The target is the lysozyme inhibitor LprI-like N-terminal domain-containing protein from Dickeya.

Target sequence: MKKKVSLLLLLFPLTGMTAAIDKNHSDIYQQYYAKMVGNVCNNLTNKDSEMGIYQCATLMKKDADAKLTARINEINQELSQLSDDDDKEFIKSFKEDQLQWERYRNKRCKLRVANLEQDSPQYISETFLCQAVESYRRIEVLIDEPDRP

Starting minibinder sequence: MASDASLLNAMTFRVRAYLQANDIELTDEEEEDWLEFMKEVFDAEKDDPDFDVVDVVFETIDYIERKQ

Computed backbone of the complex, before any changes:
């Protein structure tokens, strides 16, 4: 559907338009942050500050990873109750698919922060935000997939 | 290229920011414990070609929470 933009130049440094076209805050990452900031992060103060964004991104990563683990466990439990040989092969294929997705997330998020120094304030926060968002997106995919017979 | 000291300082700051965000209060002994854990993980992983400070921070947060 929507393509991520790998690098965004600031075209309008004034408020209003800058956050919407900032490539470090792509449409999809900004959408998830906005969705979760009043949910996962509602107890934080100063959510627009650099520290607040880091704190929220870290909470989002914990939340997303926990929910993804729970969904994967739910899928595995449902599939393990089926006894056909085809079901066992499907379960193996699902686990392989999930492993490859984890490699995708790691590589994707390393690419997003490739130009940041690892000791910079933004490196860890942007990485956690990316990892959280990719996990939320994966959960949405796994609601309808794998499709069980 | 960031020094080991600069990386350790950045990771320490981020672990502390997480603890603050979750209202996790630790004794001096508990703080010394996770700092030592984090240093050991960092030293074990820093020479890996795939090394990333975010893994050390997250592992340290997980370590702290398991001991809660």
């Amino acid at each position: 559907m929507k393509k991520k933009v790998s690098l965004l130049l600031l075209l309008f440094p004034l408020t209003g338009m800058t956050a919407a076209i900032d490539k470090n805050h792509s449409d999809i990452y900004q959408q998830y942050y906005a969705k979760m900031v009043g949910n996962v992060c509602n107890n934080l103060t100063n959510k627009d500050s650099e520290m607040g964004i880091y704190q929220c991104a870290t909470l989002m990563k914990k939340d997303a990873d926990a929910k993804l683990t729970a969904r994967i466990n739910e899928i595995n439990q449902e599939l393990s109750q089926l006894s056909d040989d085809d079901d066992k092969e499907f379960i193996k294929s699902f686990k392989e698919d999930q492993l490859q997705w984890e490699r995708y997330r790691n590589k994707r998020c390393k690419l997003r922060v490739a130009n940041l120094e690892q000791d910079s304030p933004q490196y860890i926060s942007e990485t956690f935000l990316c990892q959280a968002v990719e996990s939320y997106r994966r959960i949405e995919v796994l609601i309808d997939e794998p499709d069980r017979p | 290229m960031a020094s080991d000291a600069s990386l350790l300082n950045a990771m320490t700051f981020r672990v502390r920011a997480y603890l603050q965000a979750n209202d996790i209060e630790l004794t001096d002994e508990e703080e010394e414990d996770w700092l030592e854990f984090m240093k050991e993980v960092f030293d074990a992983e820093k020479d890996d070609p795939d090394f990333d400070v975010v893994d050390v921070v997250f592992e340290t947060i997980d370590y702290i929470e398991r001991k809660q």

All structures and outcomes here are computed rather than measured, with each effect judged by comparing predicted interfaces.

## Step 1: binder position 2

Is the Ala2→Pro variant a stronger binder than the starting design?

Prediction: No, about equivalent. Ala2, in the binder's opening loop, rests against target Asp119. Proline keeps that contact and also reaches target Glu117, to no evident benefit. The starting design remains the current lead.

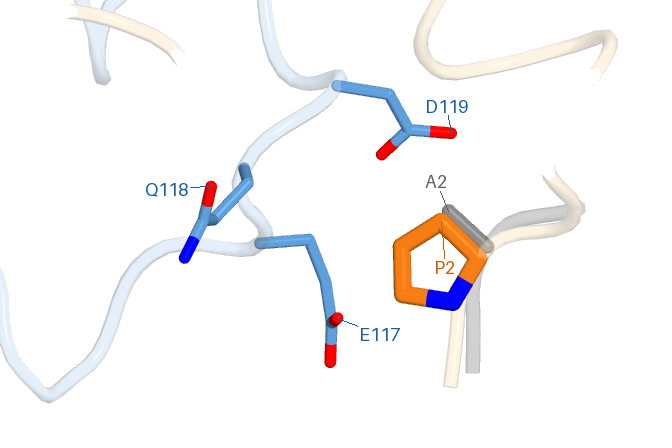
Ala2→Pro near target Glu117, Gln118 and Asp119, with the old side chain gray, the new one orange and target residues blue. These views use one predicted model apiece and draw its polar contacts as dashes; the text follows the consensus of the predictions, so the two can differ.

## Step 2: binder position 58

Good or bad for binding: Phe58→Trp?

Prediction: Good. On helix 3, phenylalanine lies against target Lys61, Lys62 and Phe128. Tryptophan keeps Lys61 and Phe128, and its broader ring may better cover their nonpolar surfaces. Binder Gln20, Asn22 and Phe51 also gain hydrogen bonds to target Gln55, Lys62 and Gln118, respectively. This variant becomes the current lead.

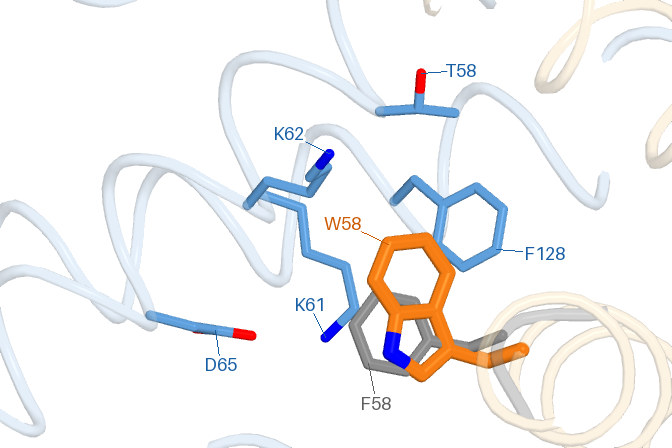
Phe58→Trp among target Thr58, Lys61, Lys62, Asp65 and Phe128.

## Step 3: binder positions 20 and 51

Suppose Gln20→Lys + Phe51→Tyr were introduced. What would happen to binding?

Prediction: It would probably weaken sharply. Gln20 on helix 1 hydrogen-bonds to target Gln55, and loop residue Phe51 has a backbone hydrogen bond with target Gln118. Neither replacement holds a steady contact. Binder Arg14 also loses its salt bridge to target Glu50, and binder Val53 its backbone bond with Gln118. The pair is dropped.

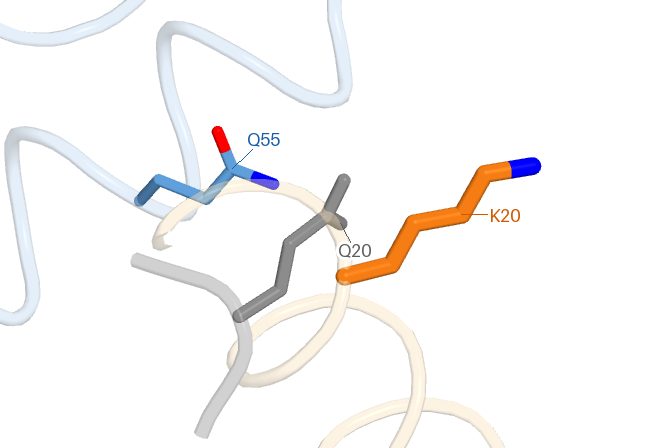
Gln20→Lys beside target Gln55.

## Step 4: binder position 7

Would Leu7→Val strengthen the binder's grip?

Prediction: No, it weakens the grip. Leu7 on helix 1 leans on target Gln118 and Asp119, whereas valine only grazes Asp119, and binder Phe51 loses its bond with Gln118. Valine seems too short to reach this target loop well. Leucine stays.

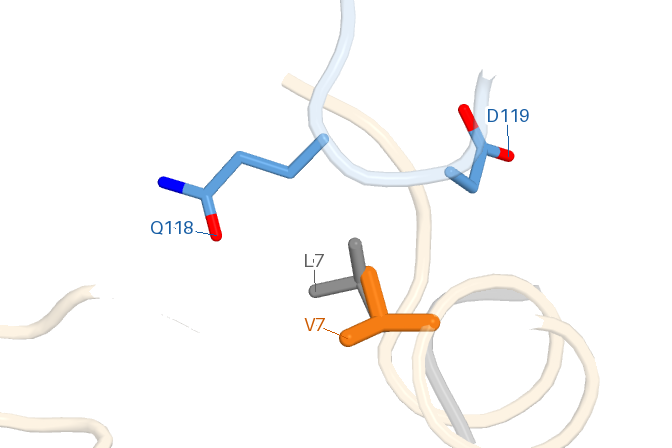
Leu7→Val near target Gln118 and Asp119.

## Step 5: binder positions 10 and 14

Is the Ala10→Phe + Arg14→Val variant a stronger binder than the current lead?

Prediction: No, far weaker. Both sit on helix 1. Phenylalanine, like alanine, meets only target Asp119. Valine keeps arginine's packing with target Tyr54 and Ile124, but loses the Glu50 salt bridge and the hydrogen bonds with Tyr54 and Pro121. The bulky ring may fit poorly, though the two effects cannot be separated. Neither is kept.

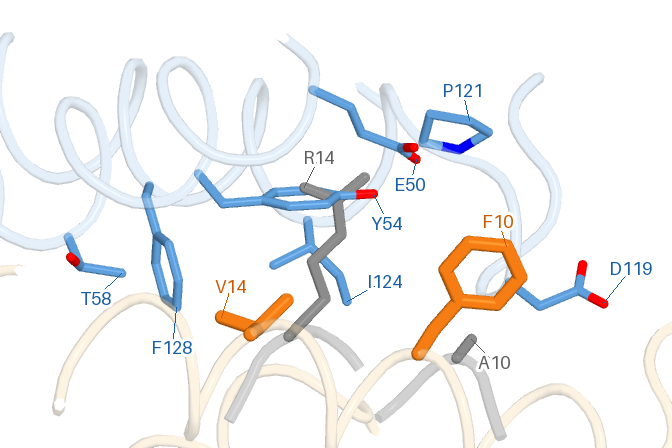
Ala10→Phe + Arg14→Val with target Glu50, Tyr54, Asp119, Pro121 and Ile124.

## Step 6: binder positions 15 and 17

Good or bad for binding: Val15→Ile + Ala17→Val?

Prediction: Neither good nor bad. On helix 1, position 15 only brushes target Tyr54 with either residue. Val17 keeps alanine's packing with target Met51 and Tyr54, and meets Gln55 without the backbone hydrogen bond. The bonds gained in step 2 vanish, suggesting they are dispensable. The current lead stands.

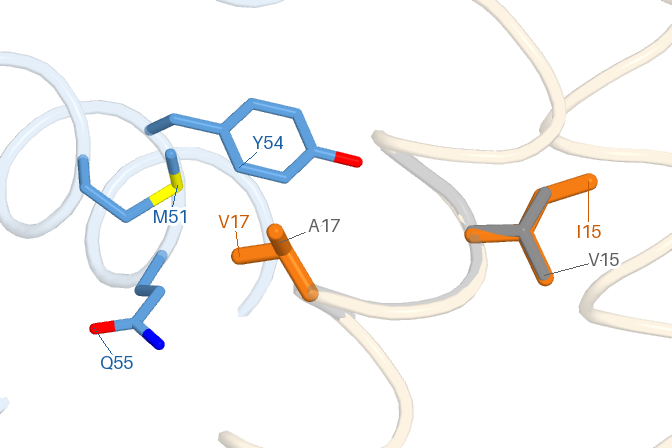
Val15→Ile + Ala17→Val beside target Met51, Tyr54 and Gln55.

## Step 7: binder positions 6 and 21

Suppose the binder carried Ser6→Thr + Ala21→Lys. How would it bind?

Prediction: Probably far more weakly. On helix 1, Ser6 hydrogen-bonds to target Asp119 and Ala21 nestles against target Gln55. The variant has no reliable modelled placement, so crowding by the long lysine is only a guess. Both are discarded.

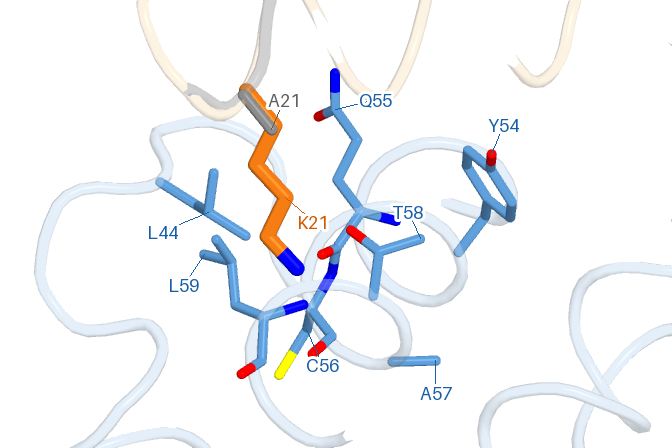
Ala21→Lys, laid onto the earlier design's pose, near target Leu44, Gln55, Thr58 and Leu59.

## Step 8: binder positions 18 and 51

Would Tyr18→Lys + Phe51→Leu tighten the binder's hold?

Prediction: No, it greatly loosens it. Tyr18 on helix 1 covers target Thr58, while Phe51 in the loop bonds with target Gln118. With both rings gone, the binder's position becomes uncertain and its new contacts cannot be read. The pair is rejected.

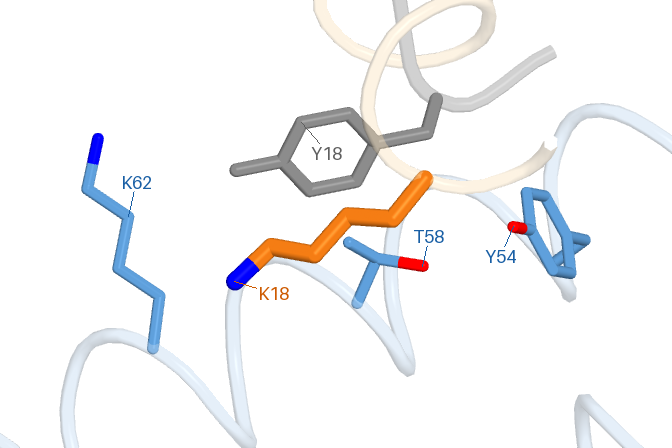
Tyr18→Lys near target Tyr54, Thr58 and Lys62.

## Step 9: binder positions 18 and 21

Does the Tyr18→Lys + Ala21→Val variant bind more strongly than the current lead?

Prediction: No, much more weakly. These helix 1 residues originally meet target Thr58 and Gln55, and again no dependable arrangement emerges. Lys18 might be repelled by nearby target Lys62, or valine might crowd Gln55. Neither carries forward.

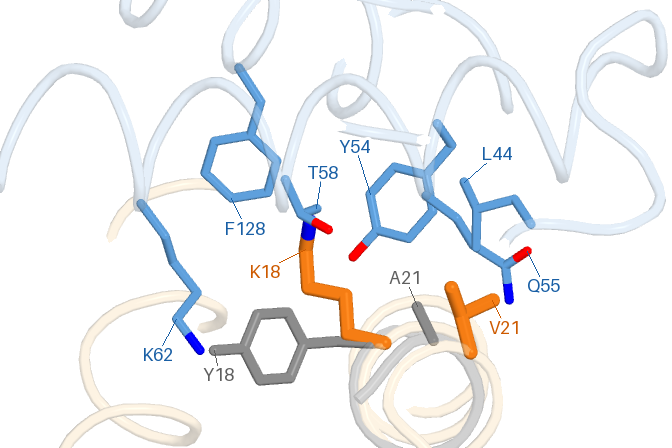
Tyr18→Lys + Ala21→Val, laid onto the earlier design's pose, near target Tyr54, Gln55, Thr58 and Lys62.

## Step 10: binder position 54

Is Val54→Asn good or bad for binding?

Prediction: Very bad. Val54 on helix 3 sits among target Tyr123, Ile124, Thr127 and Phe128. Asparagine keeps these neighbors and adds a hydrogen bond to Thr127, while binder Arg14 loses its salt bridge. Burying a polar amide in this largely hydrophobic patch probably costs more than the bond repays. Valine stays.

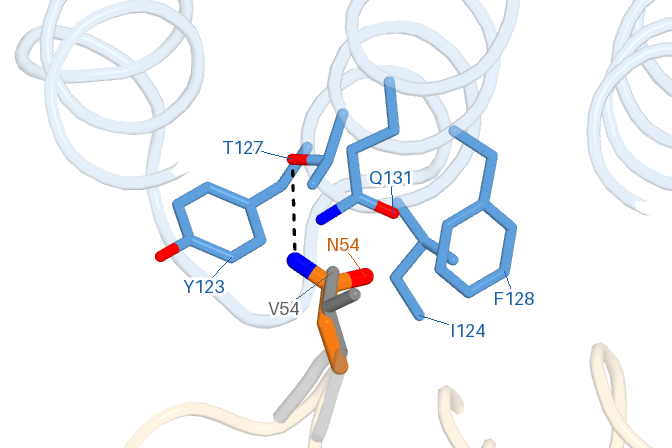
Val54→Asn among target Tyr123, Ile124, Thr127 and Phe128.

## Step 11: binder positions 10 and 18

Suppose Ala10→Glu + Tyr18→His were introduced. What would happen to binding?

Prediction: It would probably fall steeply. The original helix 1 residues touch target Asp119 and Thr58, but the variant cannot be placed with confidence. Glutamate may repel Asp119, and histidine offers Thr58 a smaller, more polar ring. Both are dropped.

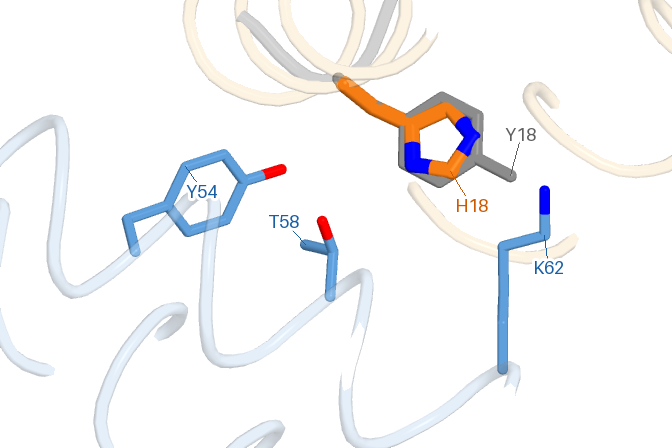
Tyr18→His, laid onto the earlier design's pose, near target Tyr54, Thr58 and Lys62.

## Step 12: binder positions 7 and 17

Would Leu7→His + Ala17→Leu strengthen the grip?

Prediction: No, binding stays roughly where it was. On helix 1, His7 gives up target Asp119 and only skims Gln118. Leu17 keeps alanine's contacts and adds packing with target Gln55, which may offset that loss. The current lead is unchanged.

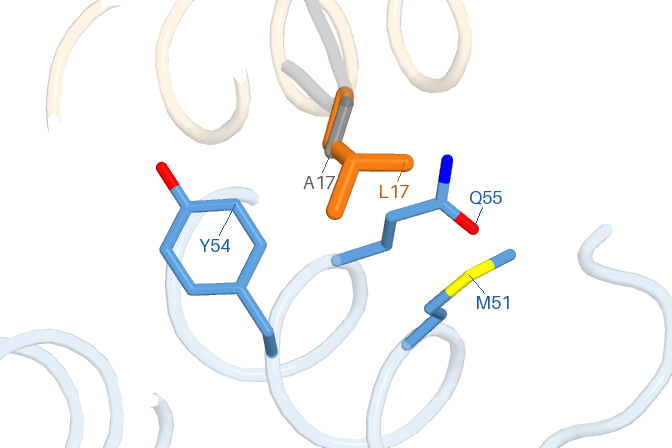
Ala17→Leu beside target Met51, Tyr54 and Gln55.

## Step 13: binder positions 14 and 54

Is the Arg14→Ala + Val54→Ala variant a stronger binder than the current lead?

Prediction: Yes, stronger. Ala14 on helix 1 gives up arginine's salt bridge and hydrogen bonds but still touches target Tyr54 and Ile124. Ala54 on helix 3 keeps only target Thr127. Meanwhile, binder Phe13 gains target Glu50 and Tyr54, and binder Ala21 gains target Leu59. Smaller side chains may let the helices settle closer, though neither mutation is tested alone. This becomes the current lead.

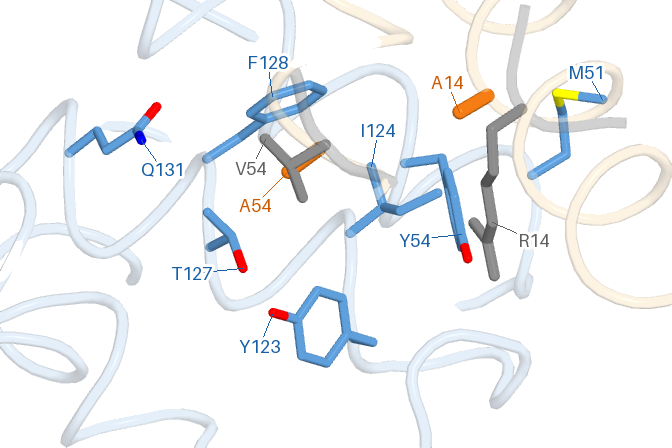
Arg14→Ala + Val54→Ala with target Tyr54, Tyr123, Ile124, Thr127 and Phe128.

## Step 14: binder position 2

Good or bad for binding: Ala2→Pro in the new lead?

Prediction: Neither. Proline in the opening loop again adds target Glu117 to the Asp119 contact, while binder Glu65 loses its salt bridge to target Lys62. This position appears peripheral, and alanine stays.

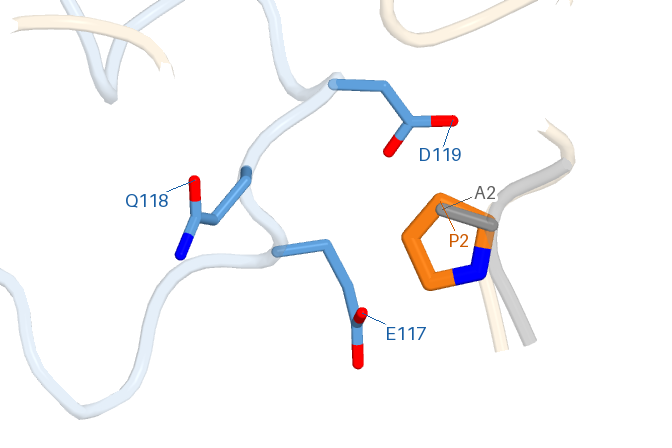
Ala2→Pro near target Glu117, Gln118 and Asp119.

## Step 15: binder positions 10 and 20

Suppose Ala10→Val + Gln20→Met were introduced. How would binding respond?

Prediction: It would likely improve. On helix 1, Val10 keeps target Asp119 and extends to Ile124. Met20 trades a hydrogen bond with target Gln55 for packing against Met51. Both add hydrophobic contact, which plausibly explains their joint gain, although binder Glu65 loses its salt bridge. This is the new current lead.

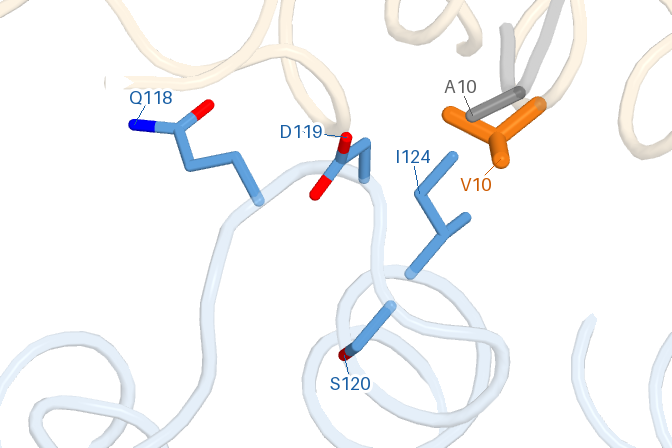
Ala10→Val near target Gln118, Asp119, Ser120 and Ile124.

## Step 16: binder positions 53 and 58

Would Val53→Tyr + Trp58→Asp strengthen the binder's hold?

Prediction: No, it weakens it severely. On helix 3, Tyr53 retains valine's neighbors, target Gln118, Tyr123 and Ile124. Asp58 forms a salt bridge with target Lys61 but abandons the ring's packing, which in the current lead spans Thr58, Lys61, Lys62 and Phe128. That lost cover is a likely cause, though tyrosine's bulk may contribute. Neither is kept.

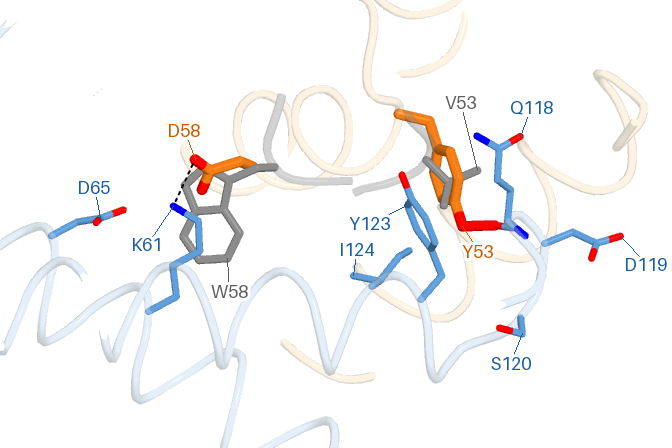
Val53→Tyr + Trp58→Asp with target Lys61, Asp65, Gln118, Tyr123 and Ile124.

## Step 17: binder positions 13 and 52

Does the Phe13→Ile + Asp52→Gln variant bind more strongly than the current lead?

Prediction: No, far more weakly. On helix 1, isoleucine keeps target Tyr54 but loses the ring's contacts with Glu50 and Met51. In the loop, neutral Gln52 still hydrogen-bonds to target Tyr123 but forfeits aspartate's salt bridge to target Lys110, and binder Asp55 loses its own bridge there. Either loss could matter, and the pair is dropped.

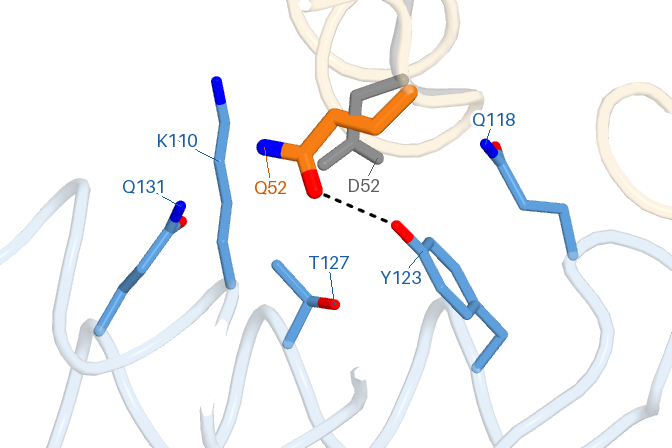
Asp52→Gln near target Lys110, Gln118, Tyr123 and Thr127.

## The final design

The best design comes from step 15 and carries Ala10→Val + Arg14→Ala + Gln20→Met + Val54→Ala + Phe58→Trp. It is predicted to bind far better than the start, with a confidently modelled interface.

Final sequence: MASDASLLNVMTFAVRAYLMANDIELTDEEEEDWLEFMKEVFDAEKDDPDFDVADVVWETIDYIERKQ

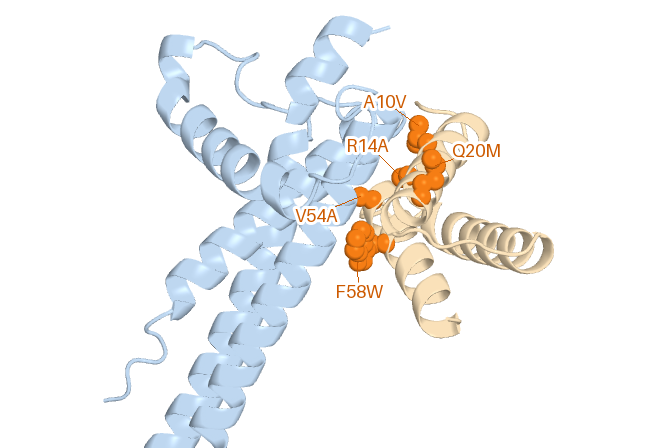
The final complex, with the target pale blue, the binder pale orange and side chains that differ from the start as orange spheres.

## What this target wants

The predictions favor mostly nonpolar packing from binder helices 1 and 3. The clearest preference is Trp58 against target Lys61 and Phe128. Small Ala14 and Ala54 are favored as a pair, as are Val10 and Met20, which reach target Ile124 and Met51. Leucine beats valine at binder position 7, while positions 2, 15 and 17 appear tolerant.

Paired mutations give weaker evidence for keeping binder Phe13 over target Met51 and Tyr54, Tyr18 over target Thr58, a small residue at 21, Phe51 and Val53 beside target Gln118, and acidic Asp52 facing target Lys110.

The predictions disfavor a polar amide at binder position 54. With less certainty, they also argue against a bulky or acidic residue at 10, lysine at 18, 20 or 21, and trading the ring at 58 for a salt bridge.